The target was a UPF0033 domain-containing protein from Sutterellaceae.

Target sequence: MLDLRGMACPLPVLRTKKALAKKAAGDVVEVLTDDPHAVPDIRLFCEQSGHILVAQEMQADGKTTKHVVKHRP

Starting nanobody, numbered sequentially: QVQLVESGGGSVQAGGSLRLSCAASGTTSRLVAMGWFRQAPGKEREGVAALYTASGSTYYADSVKGRFTVSLDNAKNTVYLQMNSLKPEDTALYYCAAGRGFSDDILDTGSFDYWGQGTQVTVSA

The predicted pose of the binder on its target:
Amino acid sequence: MLDLRGMACPLPVLRTKKALAKKAAGDVVEVLTDDPHAVPDIRLFCEQSGHILVAQEMQADGKTTKHVVKHRP
Amino acid sequence: QVQLVESGGGSVQAGGSLRLSCAASGTTSRLVAMGWFRQAPGKEREGVAALYTASGSTYYADSVKGRFTVSLDNAKNTVYLQMNSLKPEDTALYYCAAGRGFSDDILDTGSFDYWGQGTQVTVSA
């Protein structure tokens, strides 16, 4: 679980990218963000990189989004 | 293959306004960032304003904050630079730029992969 709450664009994407660089194909990284910009930015990053965006789920607090990203094959 | 075509440059008196446009064509679905740079004679090219295309987050050089506004029309793949309260020191060749990656410093030239040919802005006293 990578907690990136309190970080603004572009930091959530950059930290997610860094975390995935340390993973192997098929590994999953779960990321928490509260910057609304992170939702479209992480989606586009996954489209660009080939990583699989498994889910983007608003959490119970109505402010936090959990991103589930699977490292590309 | 992305092609960028700038327009809207010209000559104005200090205090005036201009609006630059940059139409992007080609494989634009992968673009992450778009922005504007400028280069005055004898100086290095510098970042002016830029945005991330997905979120719409905008960034400005300190020298233009409050005077310039960057915006994007996604339907037309066109980025704009509204330049108000122009000063003689804003005189430069203005370049549109587009990039495929996120960056620590979006106003760095290294953040961009594609460049237009430039449009001249001249501000007289």

All structures and binding effects described here were computed by a prediction model, not measured.

## Round 1

S29I, Y52T and S55G gave a poorer predicted binder, so the starting design remained the reference. In the binder's CDR2, Tyr52 had rested against target Cys9 and Pro10, while Ser55 met target His37 and hydrogen-bonded to Asp41. Ser29, in CDR1, only grazed target Leu44. The variant could not be placed reliably, perhaps because it lacked both the ring and the hydroxyl.

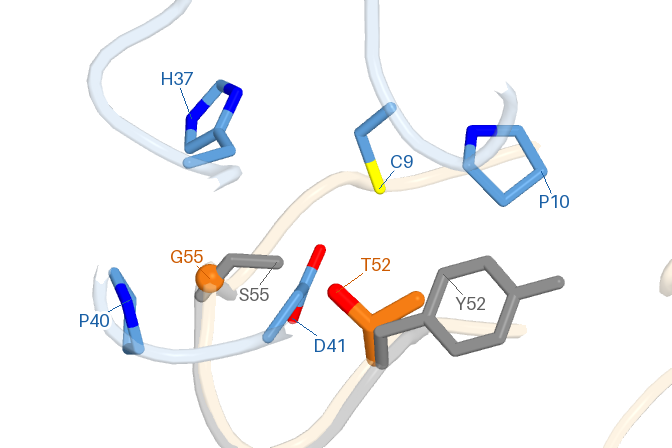
S55G and Y52T overlaid on the earlier pose near target Cys9, Pro10, His37 and Asp41, with old side chains gray, new ones orange and target residues blue. In every panel, a dashed line is a polar contact in that particular model; the text goes by what most predictions agree on, which may be fewer bonds.

## Round 2

Predicted affinity rose with R30T, G101E and D104E, which entered the reference. Thr30 kept a backbone hydrogen bond to target Gln48 but lost the arginine's bond to the Glu47 backbone. In CDR3, Glu101 brushed target Lys17, where glycine had made no lasting contact. Glu104 settled against target Leu14, which aspartate had only skimmed. Its extra methylene may have helped, although no swap was tested alone.

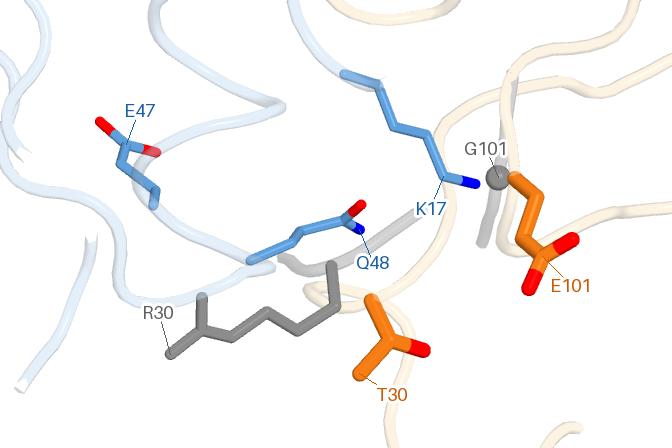
R30T and G101E with target Lys17, Glu47 and Gln48.

## Round 3

L31R with Y52T was expected to reduce affinity and was dropped. Leu31 had lain lightly against target Leu44 and Gln48, and no dependable pose emerged for the variant. As in round 1, threonine replaced the ring covering target Cys9 and Pro10, which suggests that this nonpolar contact mattered.

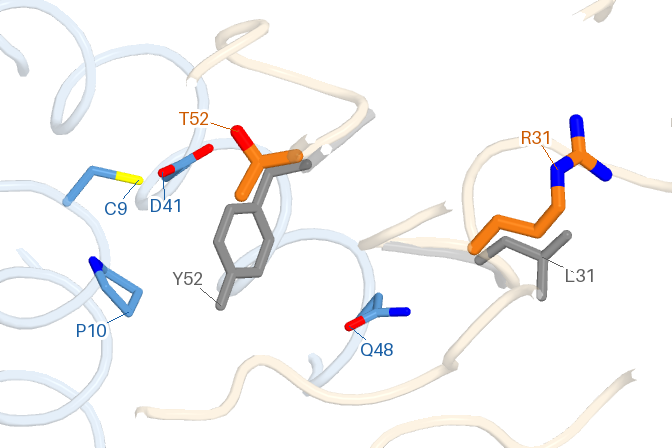
Y52T and L31R with target Cys9, Pro10, Asp41 and Gln48.

## Round 4

S29T and F102L were predicted to be strongly deleterious, and the reference stood. Ser29 had been marginal, just reaching target Gln48, but Phe102 of CDR3 had nestled among target Val13, Leu14, Asp41 and Phe45. The variant's binding mode was uncertain. Leucine is hydrophobic too, but may lack the broad, flat face needed to fill this site between helices.

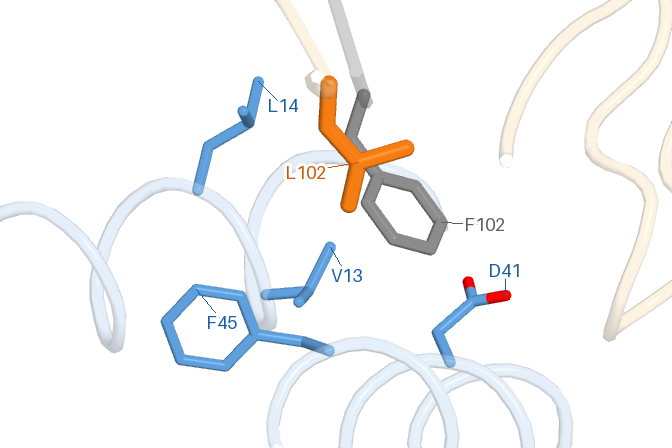
F102L with target Val13, Leu14, Asp41 and Phe45.

## Round 5

Predicted affinity fell sharply with S29A, S55T and E104L, which yielded no trustworthy pose and were discarded. Threonine retains the hydroxyl that Ser55 offered target Asp41, but its added methyl could crowd His37. The swaps at Glu104, against target Leu14, and Ser29, near target Gln48, may also have contributed.

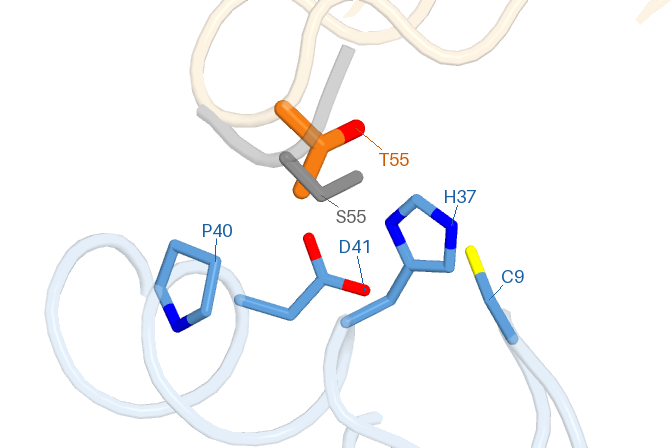
S55T with target Cys9, His37, Pro40 and Asp41.

## Round 6

L31T, A54G and F102L made a much poorer predicted binder and were not kept. All three removed nonpolar surface: Leu31 from the fringe of the interface, Ala54 from against target Pro40 and Leu44, and Phe102 from beside target Val13 and Phe45. The complex could not be modelled with confidence, and the recurrence of F102L strengthened the suspicion that the ring was needed.

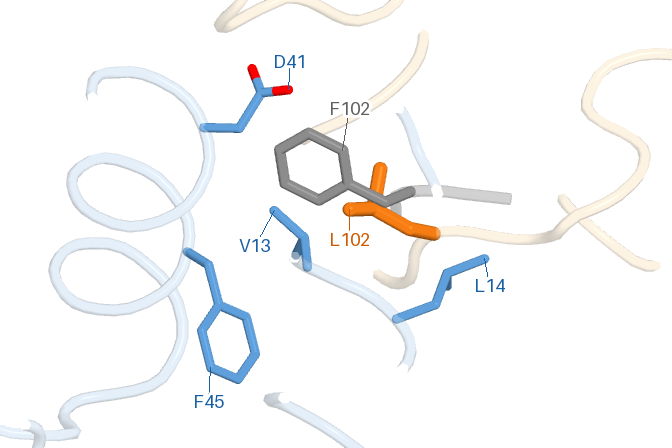
F102L amid target Val13, Leu14, Asp41 and Phe45.

## Round 7

S57A alone was predicted to be beneficial and joined the reference. Ser57, in CDR2, had hydrogen-bonded to target His37, whereas alanine lay against both His37 and Cys9. A hydroxyl must shed water to form such a bond, so the net reward can be small. A compact nonpolar contact apparently suited this spot better.

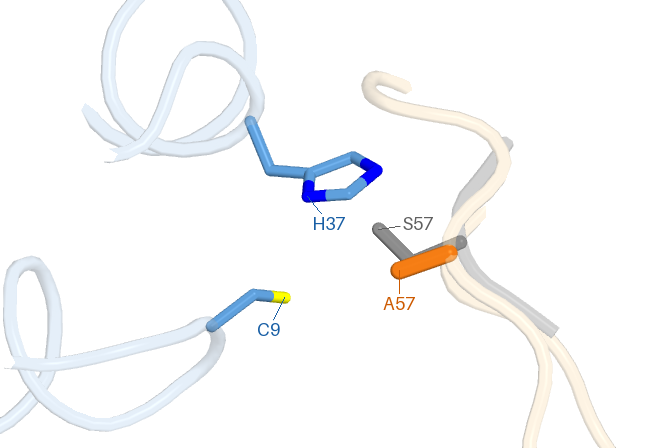
S57A with target Cys9 and His37.

## Round 8

T53I, A57W and F102N were predicted to be very harmful and were set aside. Thr53 had made only glancing contact with target Leu44. Tryptophan may have been too bulky for alanine's place by target Cys9 and His37, while asparagine offered a small polar amide to the largely hydrophobic surroundings of Phe102. With no reliable pose, these remained inferences.

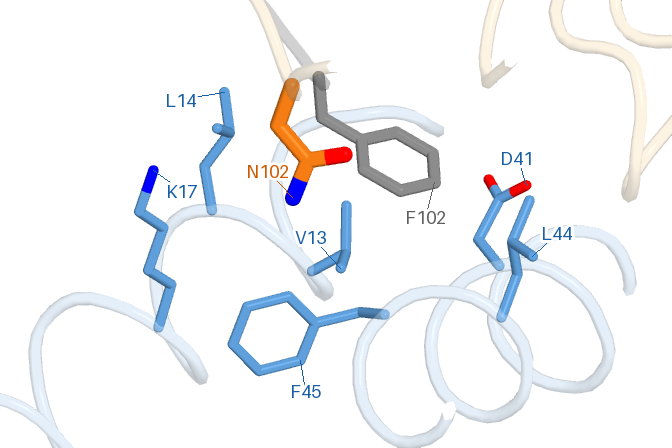
F102N overlaid on the earlier pose near target Val13, Leu14, Asp41 and Phe45.

## Round 9

The pair S55I and F102Y lowered predicted affinity greatly, leaving the reference unchanged and the variant's placement unresolved. Isoleucine could not reproduce Ser55's side-chain hydrogen bond to target Asp41. Tyrosine preserved the ring at 102 but added a hydroxyl that might be awkward to bury near target Val13 and Phe45. Either could have been responsible.

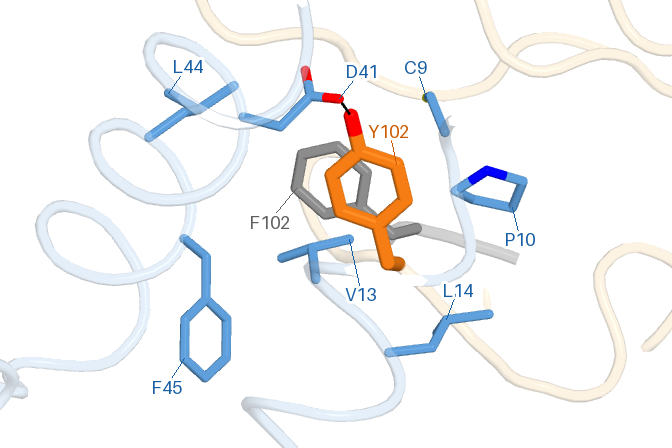
F102Y with target Val13, Leu14, Asp41 and Phe45.

## Round 10

A54S, S55N and E104S gave a far poorer predicted binder and were rejected. Ser54 and Asn55 kept their predecessors' contacts, and both hydrogen-bonded to target Asp41. However, Ala57 lost touch with target His37, and Tyr59 lost its hydrogen bond to the target's Cys9 backbone. Where Glu104 had leaned on target Leu11 and Leu14, serine only skimmed Pro10 and Leu14. An added hydrogen bond seemingly could not offset a looser fit elsewhere.

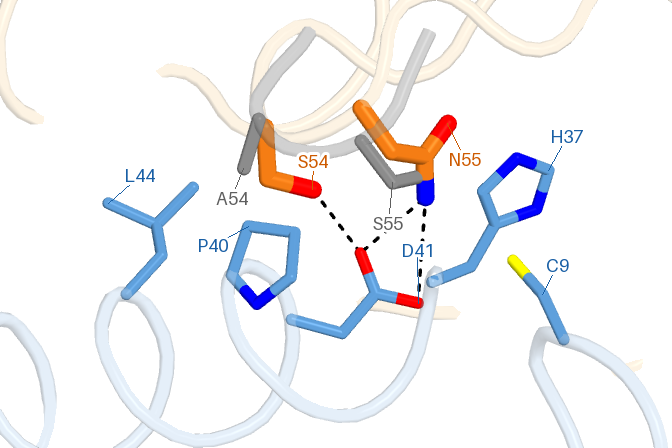
S55N and A54S with target His37, Pro40, Asp41 and Leu44.

## Round 11

T30S, S55T and F102Y were expected to reduce affinity severely and went no further. Thr30 had bonded to target Gln48 through its backbone, which serine could also supply. Although no credible pose was found, suspicion therefore fell on the additions at 55, beside target His37 and Asp41, and at 102, beside target Phe45.

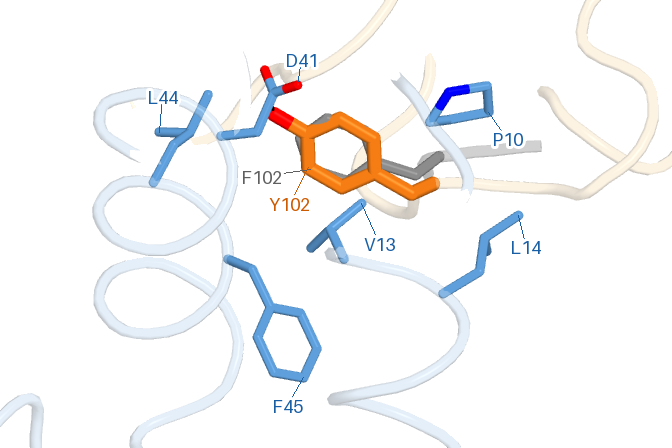
F102Y among target Pro10, Val13, Leu14 and Phe45.

## Round 12

With S55Y and A57L, predicted affinity dropped steeply, and the reference was retained. Both swaps enlarged small CDR2 residues that had sat against target His37. The variant had no well-defined pose, plausibly because the loop could no longer approach closely enough to engage target Asp41 and Cys9.

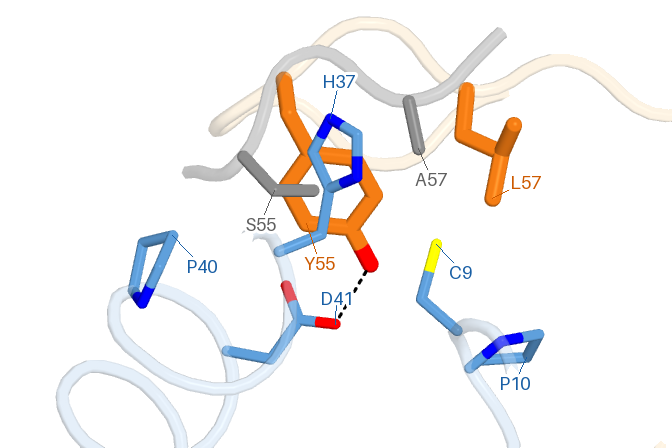
S55Y and A57L with target Cys9, His37 and Asp41.

## Round 13

L31I and S103V produced a better predicted binder, which became the reference. Like the residues they replaced, Ile31 only brushed target Leu44 and Gln48, and Val103 target Pro10 and Leu14. The backbone hydrogen bond to target Gln48 passed from Thr30 to Ser29, and Ser55 gained a backbone bond to target Asp41. The β-branched side chains may have acted indirectly, by adjusting loop shape.

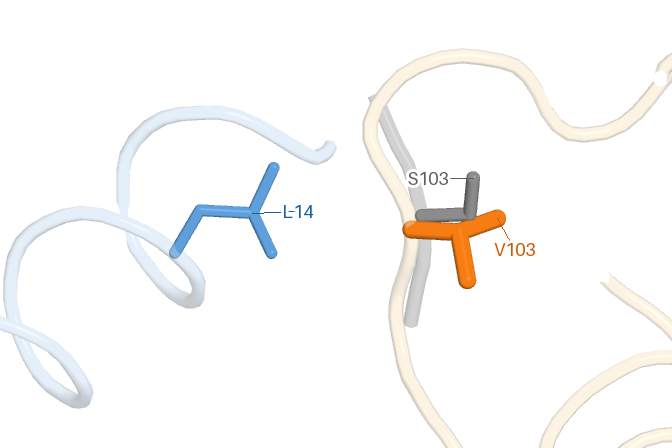
S103V with target Leu14.

## Round 14

T53V and E101D were predicted to be helpful and were carried forward. Valine, similar in shape to threonine but nonpolar, kept the same faint contact with target Leu44. The shorter Asp101 gave up glutamate's slight contact with target Lys17. These contacts did not explain the gain.

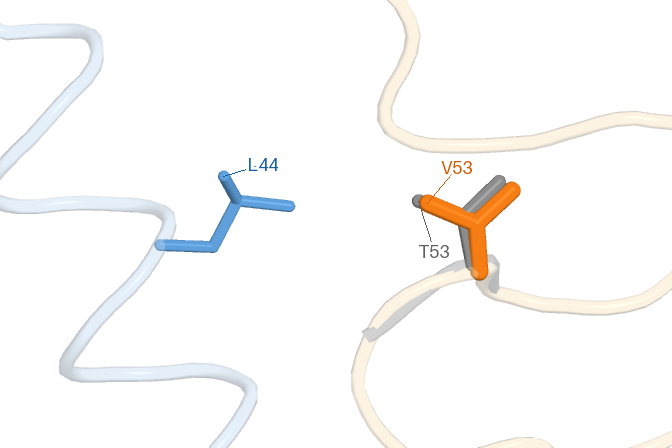
T53V with target Leu44.

## Round 15

A54Y, S55H and F102I were predicted to be highly deleterious and were not adopted. They put rings where small residues had fitted against target Pro40, Leu44, His37 and Asp41, and removed the ring beside target Val13 and Phe45. Crowding in CDR2 and a gap at 102 could each account for the lack of a convincing pose.

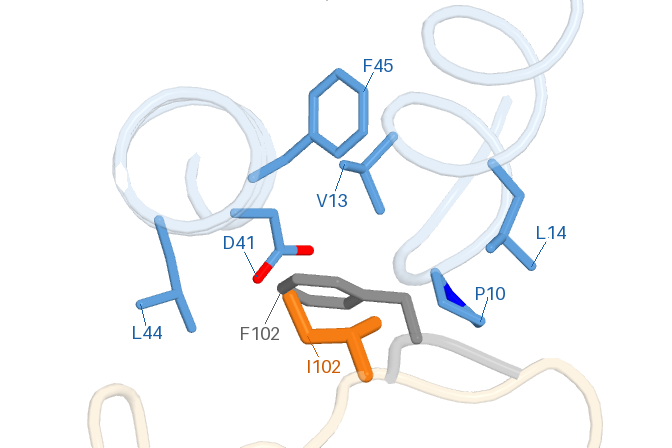
F102I with target Val13, Leu14, Asp41 and Phe45.

## Round 16

S29L with F102W was predicted to be neutral, so the reference stayed. Leu29 preserved the backbone hydrogen bond to target Gln48. Trp102 kept phenylalanine's contacts with target Val13, Asp41 and Phe45 and reached Pro10 and Leu44 too, while binder Asp101 formed a salt bridge with target Lys17. The site evidently accommodated a larger aromatic, but the extra contacts brought no net predicted gain.

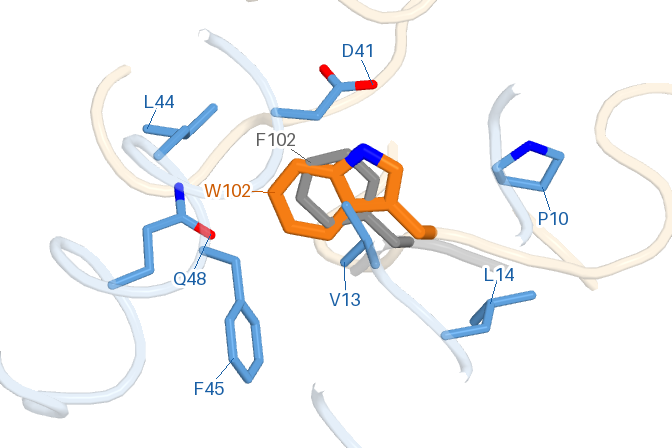
F102W with target Pro10, Val13, Asp41, Leu44 and Phe45.

## Round 17

S55E alone caused a large fall in predicted affinity and was not retained. Ser55 had sat against target His37 and bonded to Asp41 through both side chain and backbone. The variant could not be positioned with any certainty. Glutamate probably brought both excess length and a repulsive negative charge to the target's carboxylate.

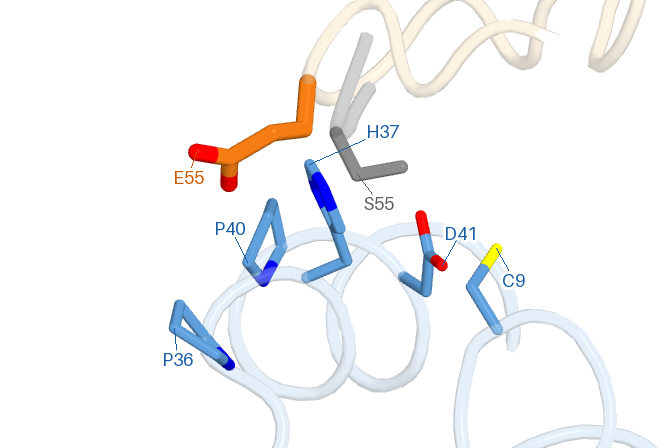
S55E with target His37, Pro40 and Asp41.

## What the predictions favor

The best design came from round 14. It carried R30T, L31I, T53V, S57A, G101D, S103V and D104E, and was a far better predicted binder than the start, with a confidently modelled interface.

Final sequence: QVQLVESGGGSVQAGGSLRLSCAASGTTSTIVAMGWFRQAPGKEREGVAALYVASGATYYADSVKGRFTVSLDNAKNTVYLQMNSLKPEDTALYYCAAGRDFVEDILDTGSFDYWGQGTQVTVSA

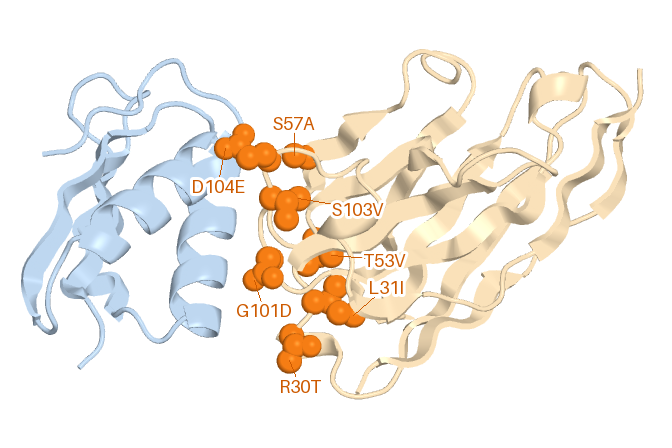
The final complex, with the target pale blue, the binder pale orange and side chains that differ from the start as orange spheres.

The predictions favored a large aromatic at binder position 102, against target Val13, Asp41 and Phe45. Phenylalanine served and tryptophan was tolerated. Variants bearing leucine, isoleucine, asparagine or tyrosine there fared badly, though always alongside other swaps.

In CDR2, they favored small, close-fitting residues: Ala54 against target Pro40 and Leu44, Ser55 bonding to target Asp41, and Ala57 against target Cys9 and His37. Every variant that replaced Ser55 lost predicted affinity, although only glutamate was tested alone. Flanking these, Tyr52 covered target Cys9 and Pro10, and Tyr59 bonded to the Cys9 backbone.

At the edges, Val32 met target Leu44, Glu104 met target Leu14, and the CDR1 backbone bonded to target Gln48. Modest swaps around this rim accompanied most of the predicted gains. The modelling argued against bulk at 54, 55 and 57, negative charge facing target Asp41, and loss of the rings at 52 and 102.